# Mutating a nanobody against a DUF3037 protein

The target, a DUF3037 domain-containing protein from the Terrabacteria group: MHSYEYAIVRFVPRVERQEFINVGVLISCKAQRLLQASYALDQARLLAFAPEADLAFVESHLQHLVAVCEGQGPIGQLDFRERFYWLSAPRSTILQLSPLHAGLCKDLSAALNHLMQRFVLMAKKD

The starting nanobody: QVQLVESGGGLVQPGRSLRLSCAASGYTFGSIEMAWYRQAPGKQRELVASIIGVSRTKYADSVKGRFTISRDNGKNTVYLQMNSLKPEDTAVYYCNVVNMDYWGQGTQVTVSS

Predicted starting complex, target first:
């Protein structure tokens, strides 16, 4: 079993309204020196929520977050602790992290997919 | 809603190649784990290959060195390049978002003389 932390990545079109939709998950495991993130954008839902949203811009920020987790670019080349700190710091009004939560798992990529299904993907309507 | 559509199957002779595609719609996914499974008649569905991001891959022992899973950056499409096909590769191939109940319809691959 591995201890891990996670945060939900939130799309926040207007910070002052305190409204958001979950679009991804960031997971961190110190013991494995692993940072990993996934995202899923439901274009119809996001545009219904924020009709003026530039979803290509939102995705470009999410792609950068994933790239940093994967060790790419100047920030991605920092050590694990510095990368996690950078990812956790508030930098943008359009994408924000939830508070950190803790969990235990045997397989971190499976845990990440489970969290994505639980918190990001919509349940099917009957 | 997530929809997954597999394509690229067909009938081929042993030793030939096929490239399968899995197109996802309803969401634009990034770095979510996706996989190819296969099921031959009378057998249980088995994992063939999986990919996380663009480069972290896993393969079943029976296909290592012959099959390659890949994903185009910025596309909702995952591929399975199947080289040196053998009759025992005959199956319906399915793509899946791992640990989720999102499956495609499957695409038939038949390898015979």
């Amino acid at each position: 079993m591995h201890s891990y932390e996670y945060a939900i990545v939130r799309f926040v079109p207007r910070v002052e309204r305190q409204e958001f939709i979950n679009v991804g998950v960031l997971i961190s495991c110190k013991a494995q020196r692993l940072l990993q993130a996934s995202y899923a954008l439901d274009q119809a839902r996001l545009l219904a929520f924020a009709p003026e949203a530039d979803l290509a811009f939102v995705e470009s920020h999410l792609q950068h977050l994933v790239a940093v987790c994967e060790g790419q670019g100047p920030i991605g080349q920092l050590d694990f602790r510095e990368r996690f700190y950078w990812l956790s710091a508030p930098r943008s009004t359009i994408l924000q992290l939830s508070p950190l939560h803790a969990g235990l798992c045997k397989d971190l990529s499976a845990a990440l997919n489970h969290l994505m299904q639980r918190f990001v993907l919509m349940a099917k309507k009957d | 809603q997530v929809q997954l559509v597999e394509s690229g199957g067909g009938l081929v002779q042993p030793g030939r190649s096929l490239r399968l595609s899995c197109a996802a719609s309803g969401y634009t996914f990034g770095s979510i784990e996706m996989a190819w499974y296969r099921q031959a008649p009378g057998k249980q569905r088995e994992l063939v290959a999986s990919i996380i991001g663009v480069s972290r891959t896993k393969y079943a022992d029976s296909v290592k060195g012959r099959f390659t899973i890949s994903r185009d950056n910025g596309k909702n499409t995952v591929y399975l390049q199947m080289n040196s096909l053998k009759p025992e590769d005959t199956a319906v191939y399915y793509c899946n978002v791992v640990n989720m109940d999102y499956w495609g319809q499957g695409t038939q691959v038949t390898v015979s003389s």

The site spans a target strand, Leu34 to Leu41, and nearby helices and loops, including target Val66, Glu70, Ser109, Asn113 and Leu121. The nanobody's CDR1 loop runs along the strand, while CDR2 and CDR3 reach the surrounding surface.

All structures and binding changes here are computational predictions, not observations. Numbering is sequential along each chain and follows no antibody scheme. Residues belong to the nanobody unless identified as the target's.

## 1. S31G

What does removing the side chain of Ser31 in CDR1 do?

Predicted affinity is much higher, and S31G enters the baseline. Gly31 gives up serine's contact with target Val66 but keeps the backbone hydrogen bond to target Ser38. Ser55 gains hydrogen bonds to target Glu70, while Glu33 loses its bond to target Ser109. Clearing this space may let CDR2 settle against the target.

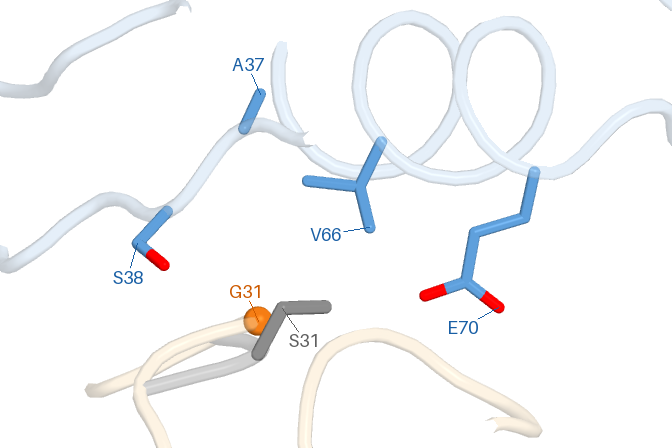
S31G beside target Ser38, Val66 and Glu70, with the old side chain in gray, the new residue in orange and the target in blue. The close-ups each come from a single predicted structure, whose polar contacts are dashed; the text goes by what most predictions agree on, which may be fewer bonds.

## 2. Y27D/G31E/E33A

How does CDR1 fare with two new acids and without Glu33?

It is expected to be part of a much weaker binder, with no reliable pose. In the baseline, Tyr27 lies against target Ala40, Leu41, Asp42 and Leu121 and bonds to the backbone of target Met122, while Glu33 bonds to target Asn113. Losing these side chains or refilling position 31 could each be responsible.

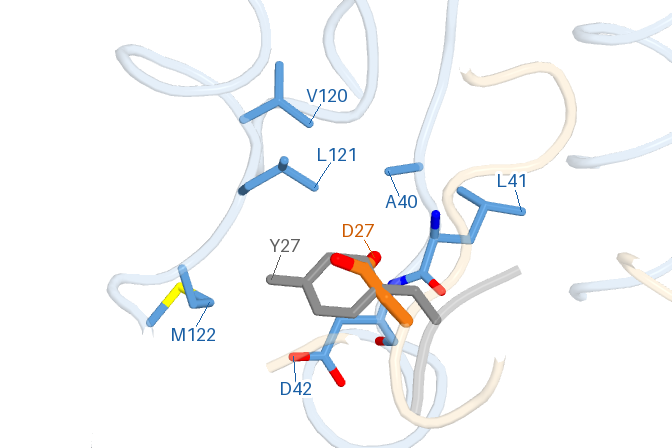
Y27D, laid onto the earlier design's pose, near target Ala40, Asp42, Leu121 and Met122.

## 3. Y27I/F29R/G31L

What if CDR1 takes two aliphatic residues and an arginine?

The trio is predicted to weaken binding greatly, and the nanobody cannot be placed with confidence. It removes the Tyr27 ring and the Phe29 ring, which rests on target Ala40, and adds bulk where glycine helped. Their separate effects are unknown.

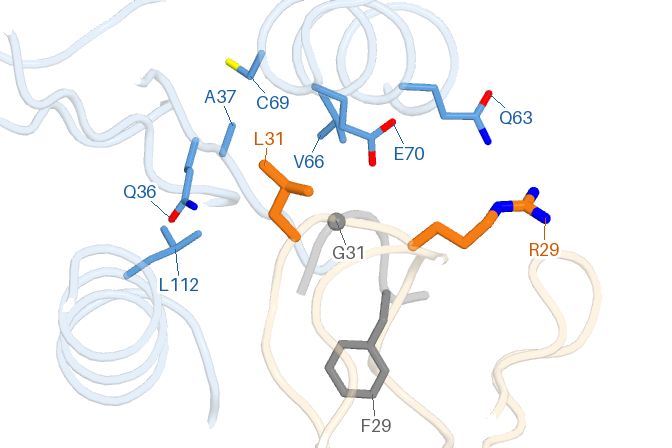
G31L and F29R, with target Gln36, Gln63, Val66 and Glu70.

## 4. V54F

Does an aromatic ring at CDR2 position 54 matter?

Predicted affinity is about the same, so Val54 stays. Phenylalanine keeps the backbone hydrogen bond to target Glu70 and moves its packing from that residue to target Gln63, Val66 and Ala67. Lys58 gains a salt bridge to target Asp107, while Tyr102 loses a bond to target Met122. New contacts need not bring a net gain.

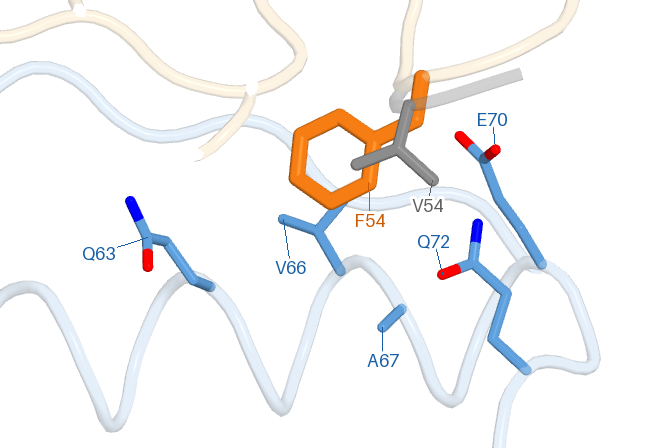
V54F with target Gln63, Val66, Ala67 and Glu70.

## 5. G26L

What follows when leucine replaces Gly26 at the start of CDR1?

The variant is expected to be a weaker binder and is dropped. Glycine only grazes the target, whereas Leu26 makes a backbone hydrogen bond with target Gln43. However, Glu33, Ser55 and Arg56 lose bonds to target Asn113, Glu70 and Leu35, respectively, suggesting that the local gain disturbs the fit farther away.

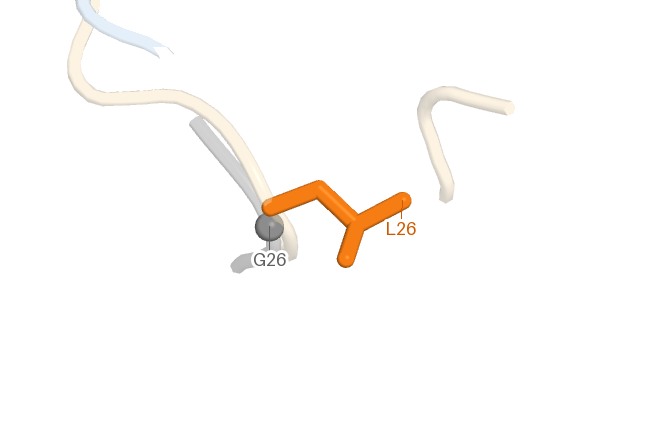
G26L, with no target residue near enough to draw.

## 6. T28W/F29S/R56Q

How do two CDR1 size changes combine with an uncharged residue at CDR2 position 56?

Predicted affinity is far lower, and no dependable pose emerges. Thr28 normally pairs with the backbone of target Leu41 and bonds to target Gln43, while Arg56 bonds to target Leu35 and Gln36. Tryptophan may crowd its site, glutamine may fall short, and serine lacks Phe29's ring, but none is tested alone.

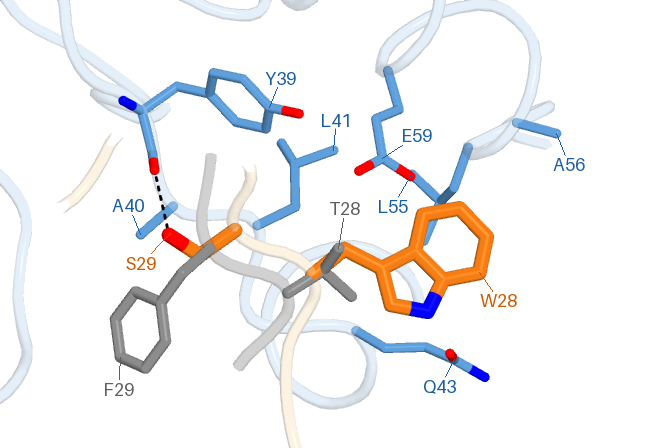
T28W and F29S near target Ala40, Leu41, Gln43 and Glu59.

## 7. I52W

What happens when Ile52 in CDR2 grows into tryptophan?

I52W is predicted to strengthen binding and joins S31G in the baseline. Isoleucine touches target Gln36 and Ser109; tryptophan keeps both and also reaches target Leu34, Leu108 and Leu112. Covering this hydrophobic patch with a broad ring probably explains the gain.

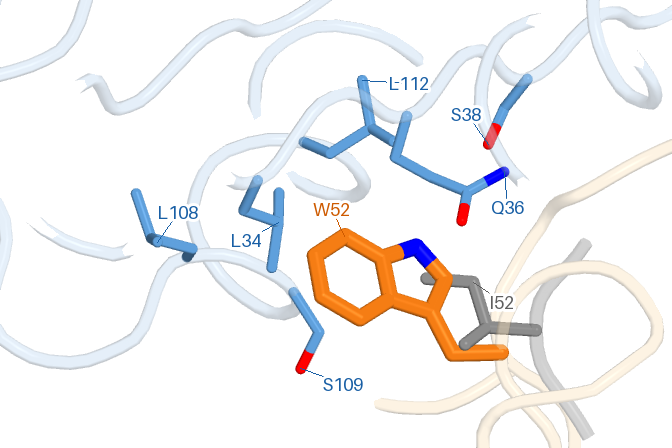
I52W among target Leu34, Gln36, Leu108, Ser109 and Leu112.

## 8. S55T

Does an extra methyl group on CDR2's Ser55 make a difference?

Predicted affinity is essentially unchanged, and serine is kept. Both residues hydrogen-bond to target Glu70 through backbone and side chain, so the shared hydroxyl seems to do the same job.

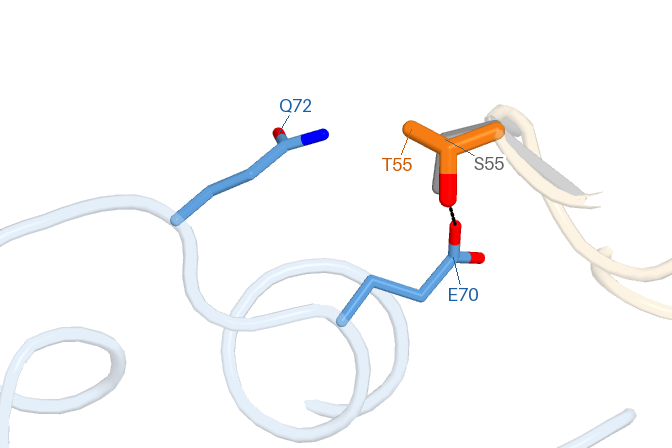
S55T beside target Glu70 and Gln72.

## 9. G30S/S55G/V98I

What comes of one small mutation in each CDR?

The result is expected to be a much weaker binder, and its pose is uncertain. Gly55 lacks the hydroxyl that engages target Glu70. In the baseline, Gly30 and Val98 use their backbones to bond to target Tyr39 and Asn113, so the effect of their new side chains is harder to infer.

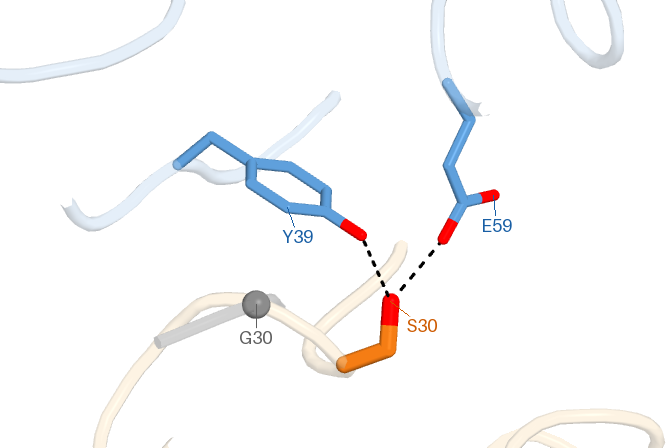
G30S near target Tyr39 and Glu59.

## 10. G31D/I32V/Y102A

Suppose position 31 becomes acidic while Ile32 and CDR3's Tyr102 shrink: what then?

These mutations are predicted to weaken binding sharply. Asp31 keeps the backbone bond to target Ser38 and touches target Val66, but puts a negative charge near target Glu70, which loses its bonds to Ser55. Repulsion is a plausible cause. Val32 also only brushes target Met116, and Ala102 loses an already faint contact, so the blame may be shared.

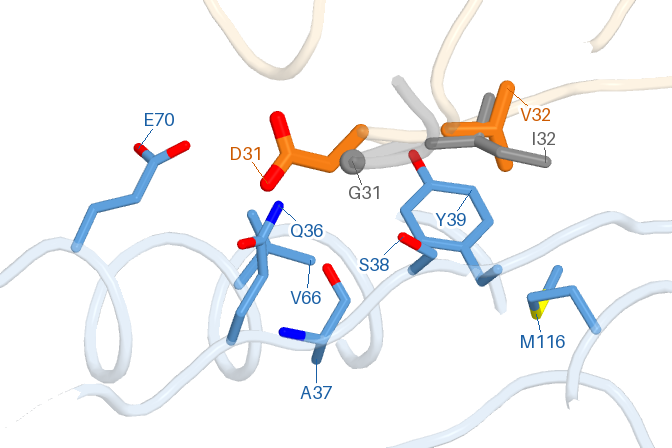
G31D and I32V with target Ser38, Val66, Glu70 and Met116.

## 11. G53A

What does a methyl group on Gly53 in CDR2 do?

Predicted affinity is lower. Alanine leans on target Glu70, which glycine hardly reaches, but Trp52 loses target Leu34, and Ile32 and Glu33 lose hydrogen bonds to target Ser38 and Ser109. Even a methyl appears to nudge the loops out of place.

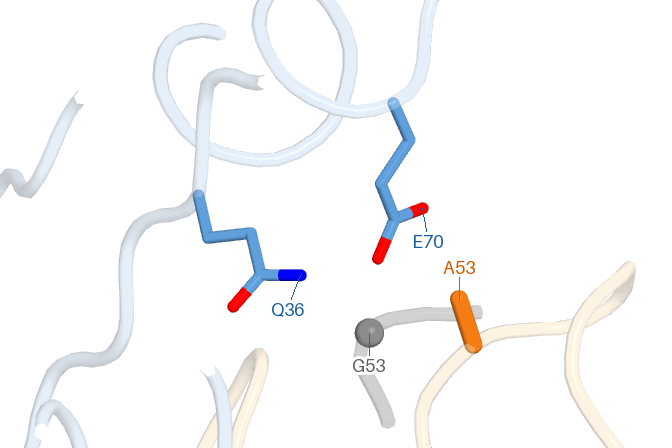
G53A beside target Gln36 and Glu70.

## 12. G53R

How does a long, positive side chain fare at the same position?

This variant is also expected to be a weaker binder than the baseline, so Gly53 stays. Arginine lies against target Glu70 and bonds to its backbone, without a salt bridge. The contacts lost in round 11 disappear again, suggesting that the loop needs glycine's small size or flexibility.

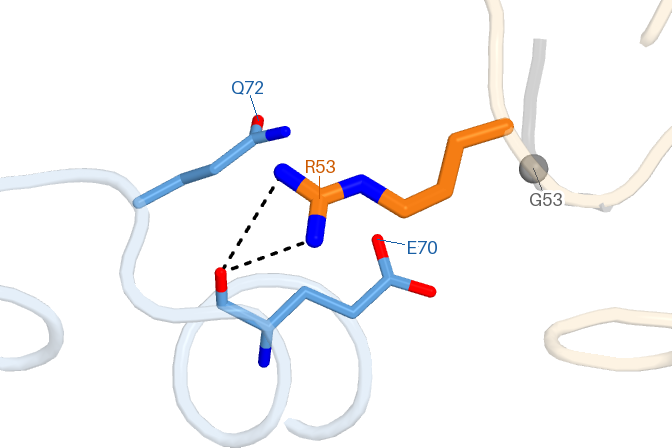
G53R near target Glu70 and Gln72, with the old binder laid onto the new pose.

## 13. W52F/V54G/S55T

What if CDR2 shrinks at positions 52 and 54 and takes threonine at 55?

The combination is predicted to weaken binding. Phe52 keeps most of tryptophan's contacts but misses target Leu108. Gly54 retains its backbone bond to target Glu70, yet Thr55 disengages and Arg56 loses its bond to target Leu35. Since S55T alone is neutral, the smaller neighbors may be leaving the loop less well supported.

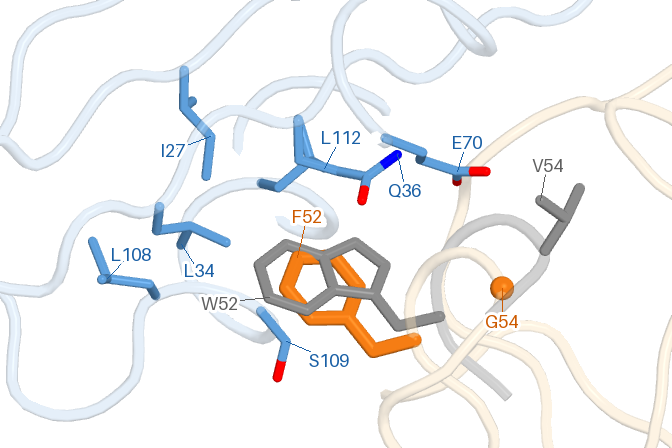
W52F and V54G with target Leu34, Glu70, Leu108 and Leu112.

## 14. G30S/W52Y/R56K

How does Ser30 combine with two conservative CDR2 mutations?

Predicted affinity is much lower, with no trustworthy pose. Tyrosine would bring a hydroxyl toward the target's leucine patch, and lysine may not reproduce arginine's bonds to target Leu35 and Gln36. G30S also appears in round 9, but neither round isolates it.

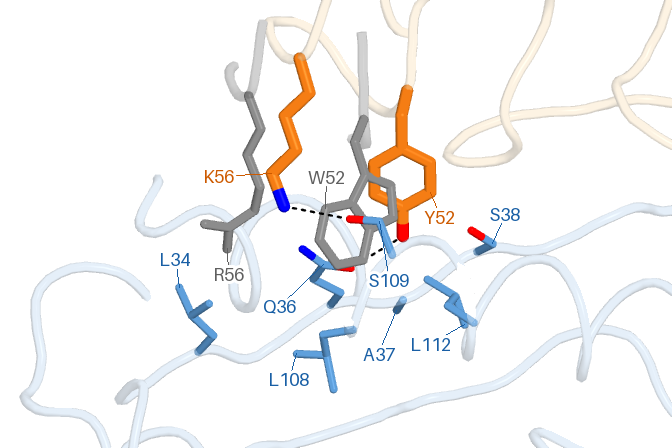
W52Y and R56K near target Leu34, Gln36, Ser109 and Leu112.

## 15. G30V/W52L/V98N

What about valine at 30, leucine at 52 and asparagine at CDR3 position 98?

This design is expected to be a stronger binder and becomes the baseline. Val30 keeps the backbone pairing with target Tyr39 and adds packing against target Tyr39, Leu62 and Gln63. Asn98 bonds through its side chain to the backbone of target Asn113 and touches target Leu121. Leu52 covers less than tryptophan, retaining only target Gln36 and Ser109. Gains at 30 and 98 plausibly outweigh that loss, though no single mutation can be credited.

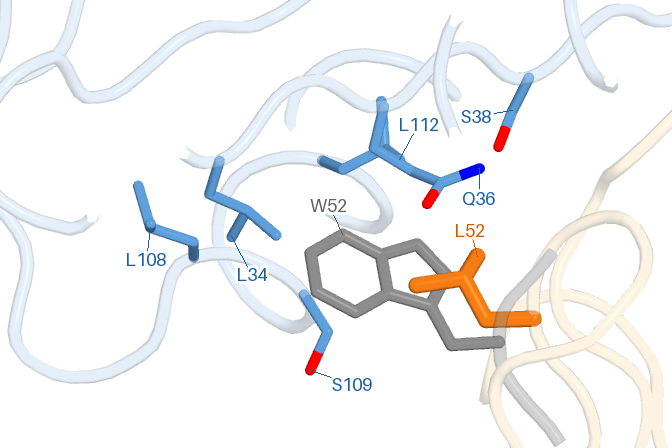
W52L among target Leu34, Gln36, Ser109 and Leu112.

## 16. L52N

What happens when position 52 keeps roughly its size but turns polar?

L52N is predicted to weaken binding greatly. Asparagine loses target Gln36 and only skims target Ser109. The pose shifts, and Val30 parts from target Leu62 and Gln63. A nonpolar residue here seems to help seat the whole nanobody.

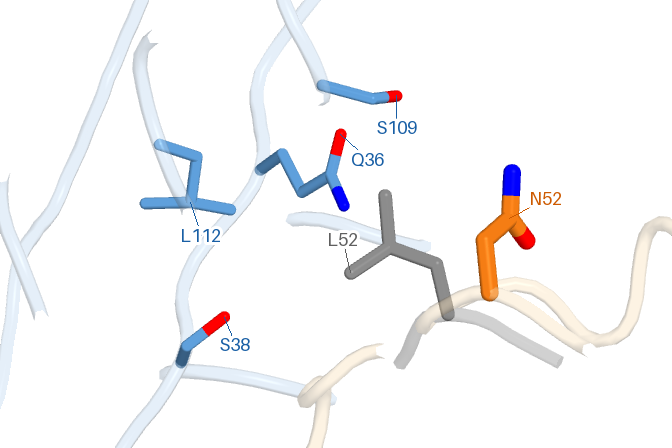
L52N with target Gln36, Ser38, Ser109 and Leu112.

## 17. Y27F

What is the effect of removing just the Tyr27 hydroxyl?

Predicted affinity is far lower, and the pose becomes unreliable. Phenylalanine keeps the ring but cannot hydrogen-bond to the backbone of target Met122. That bond likely anchors the ring between the target's strand and its Leu121.

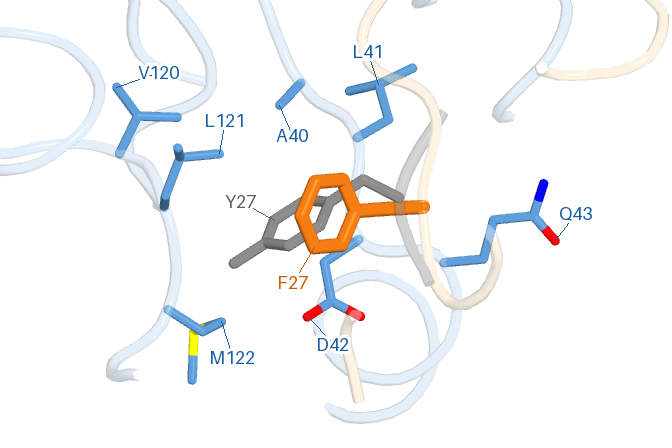
Y27F near target Ala40, Asp42, Leu121 and Met122.

## 18. Y27H/F29N/V54I

How do smaller polar residues at 27 and 29 fare alongside isoleucine at 54?

They are expected to give a much weaker binder. His27 touches only target Asp42, Asn29 leaves target Ala40, and Thr28 loses its bonds to target Leu41 and Gln43. Ile54 still lies against target Val66 and bonds to target Glu70, so the trouble probably lies in CDR1.

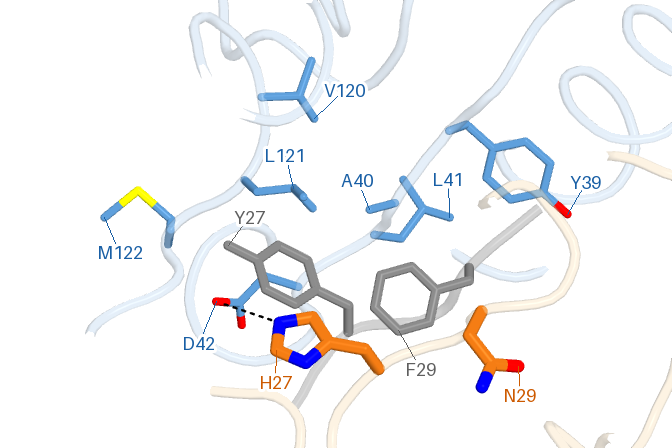
Y27H and F29N with target Ala40, Leu41, Asp42 and Met122.

## 19. I32P/E33Y/Y102N

What do proline and tyrosine in CDR1 do together with asparagine in CDR3?

Predicted affinity is much lower, and no clear pose results. Ile32 normally rests on target Ser38 and Glu33 bonds to target Asn113; proline may distort the backbone, and tyrosine may not fit. Tyr102 has no stable target contact in this baseline, making its mutation a less obvious cause.

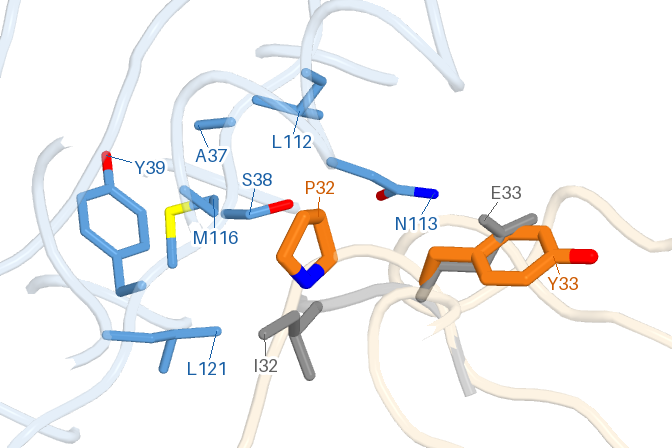
I32P and E33Y, laid onto the earlier design's pose, near target Ser38, Asn113 and Met116.

## What the target wants

The best design is the round 15 baseline, G30V/S31G/I52L/V98N relative to the start, and its predicted affinity is much higher than the starting nanobody's.

Its sequence: QVQLVESGGGLVQPGRSLRLSCAASGYTFVGIEMAWYRQAPGKQRELVASILGVSRTKYADSVKGRFTISRDNGKNTVYLQMNSLKPEDTAVYYCNVNNMDYWGQGTQVTVSS

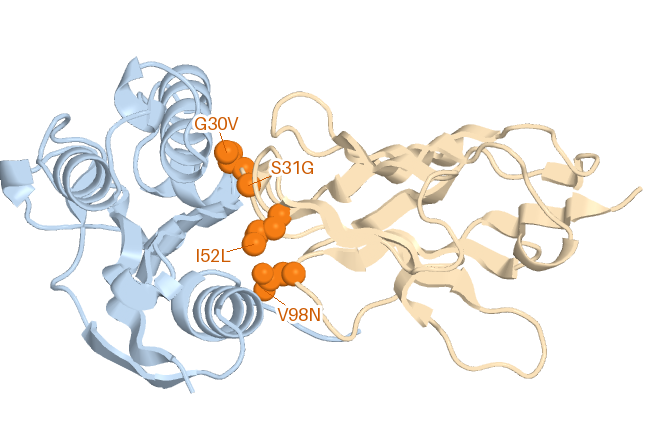
The final complex, with the target pale blue, the nanobody pale orange and side chains that differ from the start as orange spheres.

The predictions favor a CDR1 that pairs with the target strand through the backbones of Thr28 and Val30, with Tyr27 keeping its hydroxyl and glycine at 31. Phe29, Ile32 and Glu33 add contacts, though none is mutated alone. Nonpolar Val30 and hydrogen-bonding Asn98 are supported as part of a combination.

In CDR2, they favor a hydrophobic residue at 52 and glycine at 53, with a small hydroxyl side chain at 55 facing target Glu70 and Arg56 reaching the target strand. Position 54 accepts valine or phenylalanine.

They disfavor asparagine at 52, leucine at 26, replacing Tyr27, and adding side chains at 31 or 53. An acid close to target Glu70 is probably also best avoided.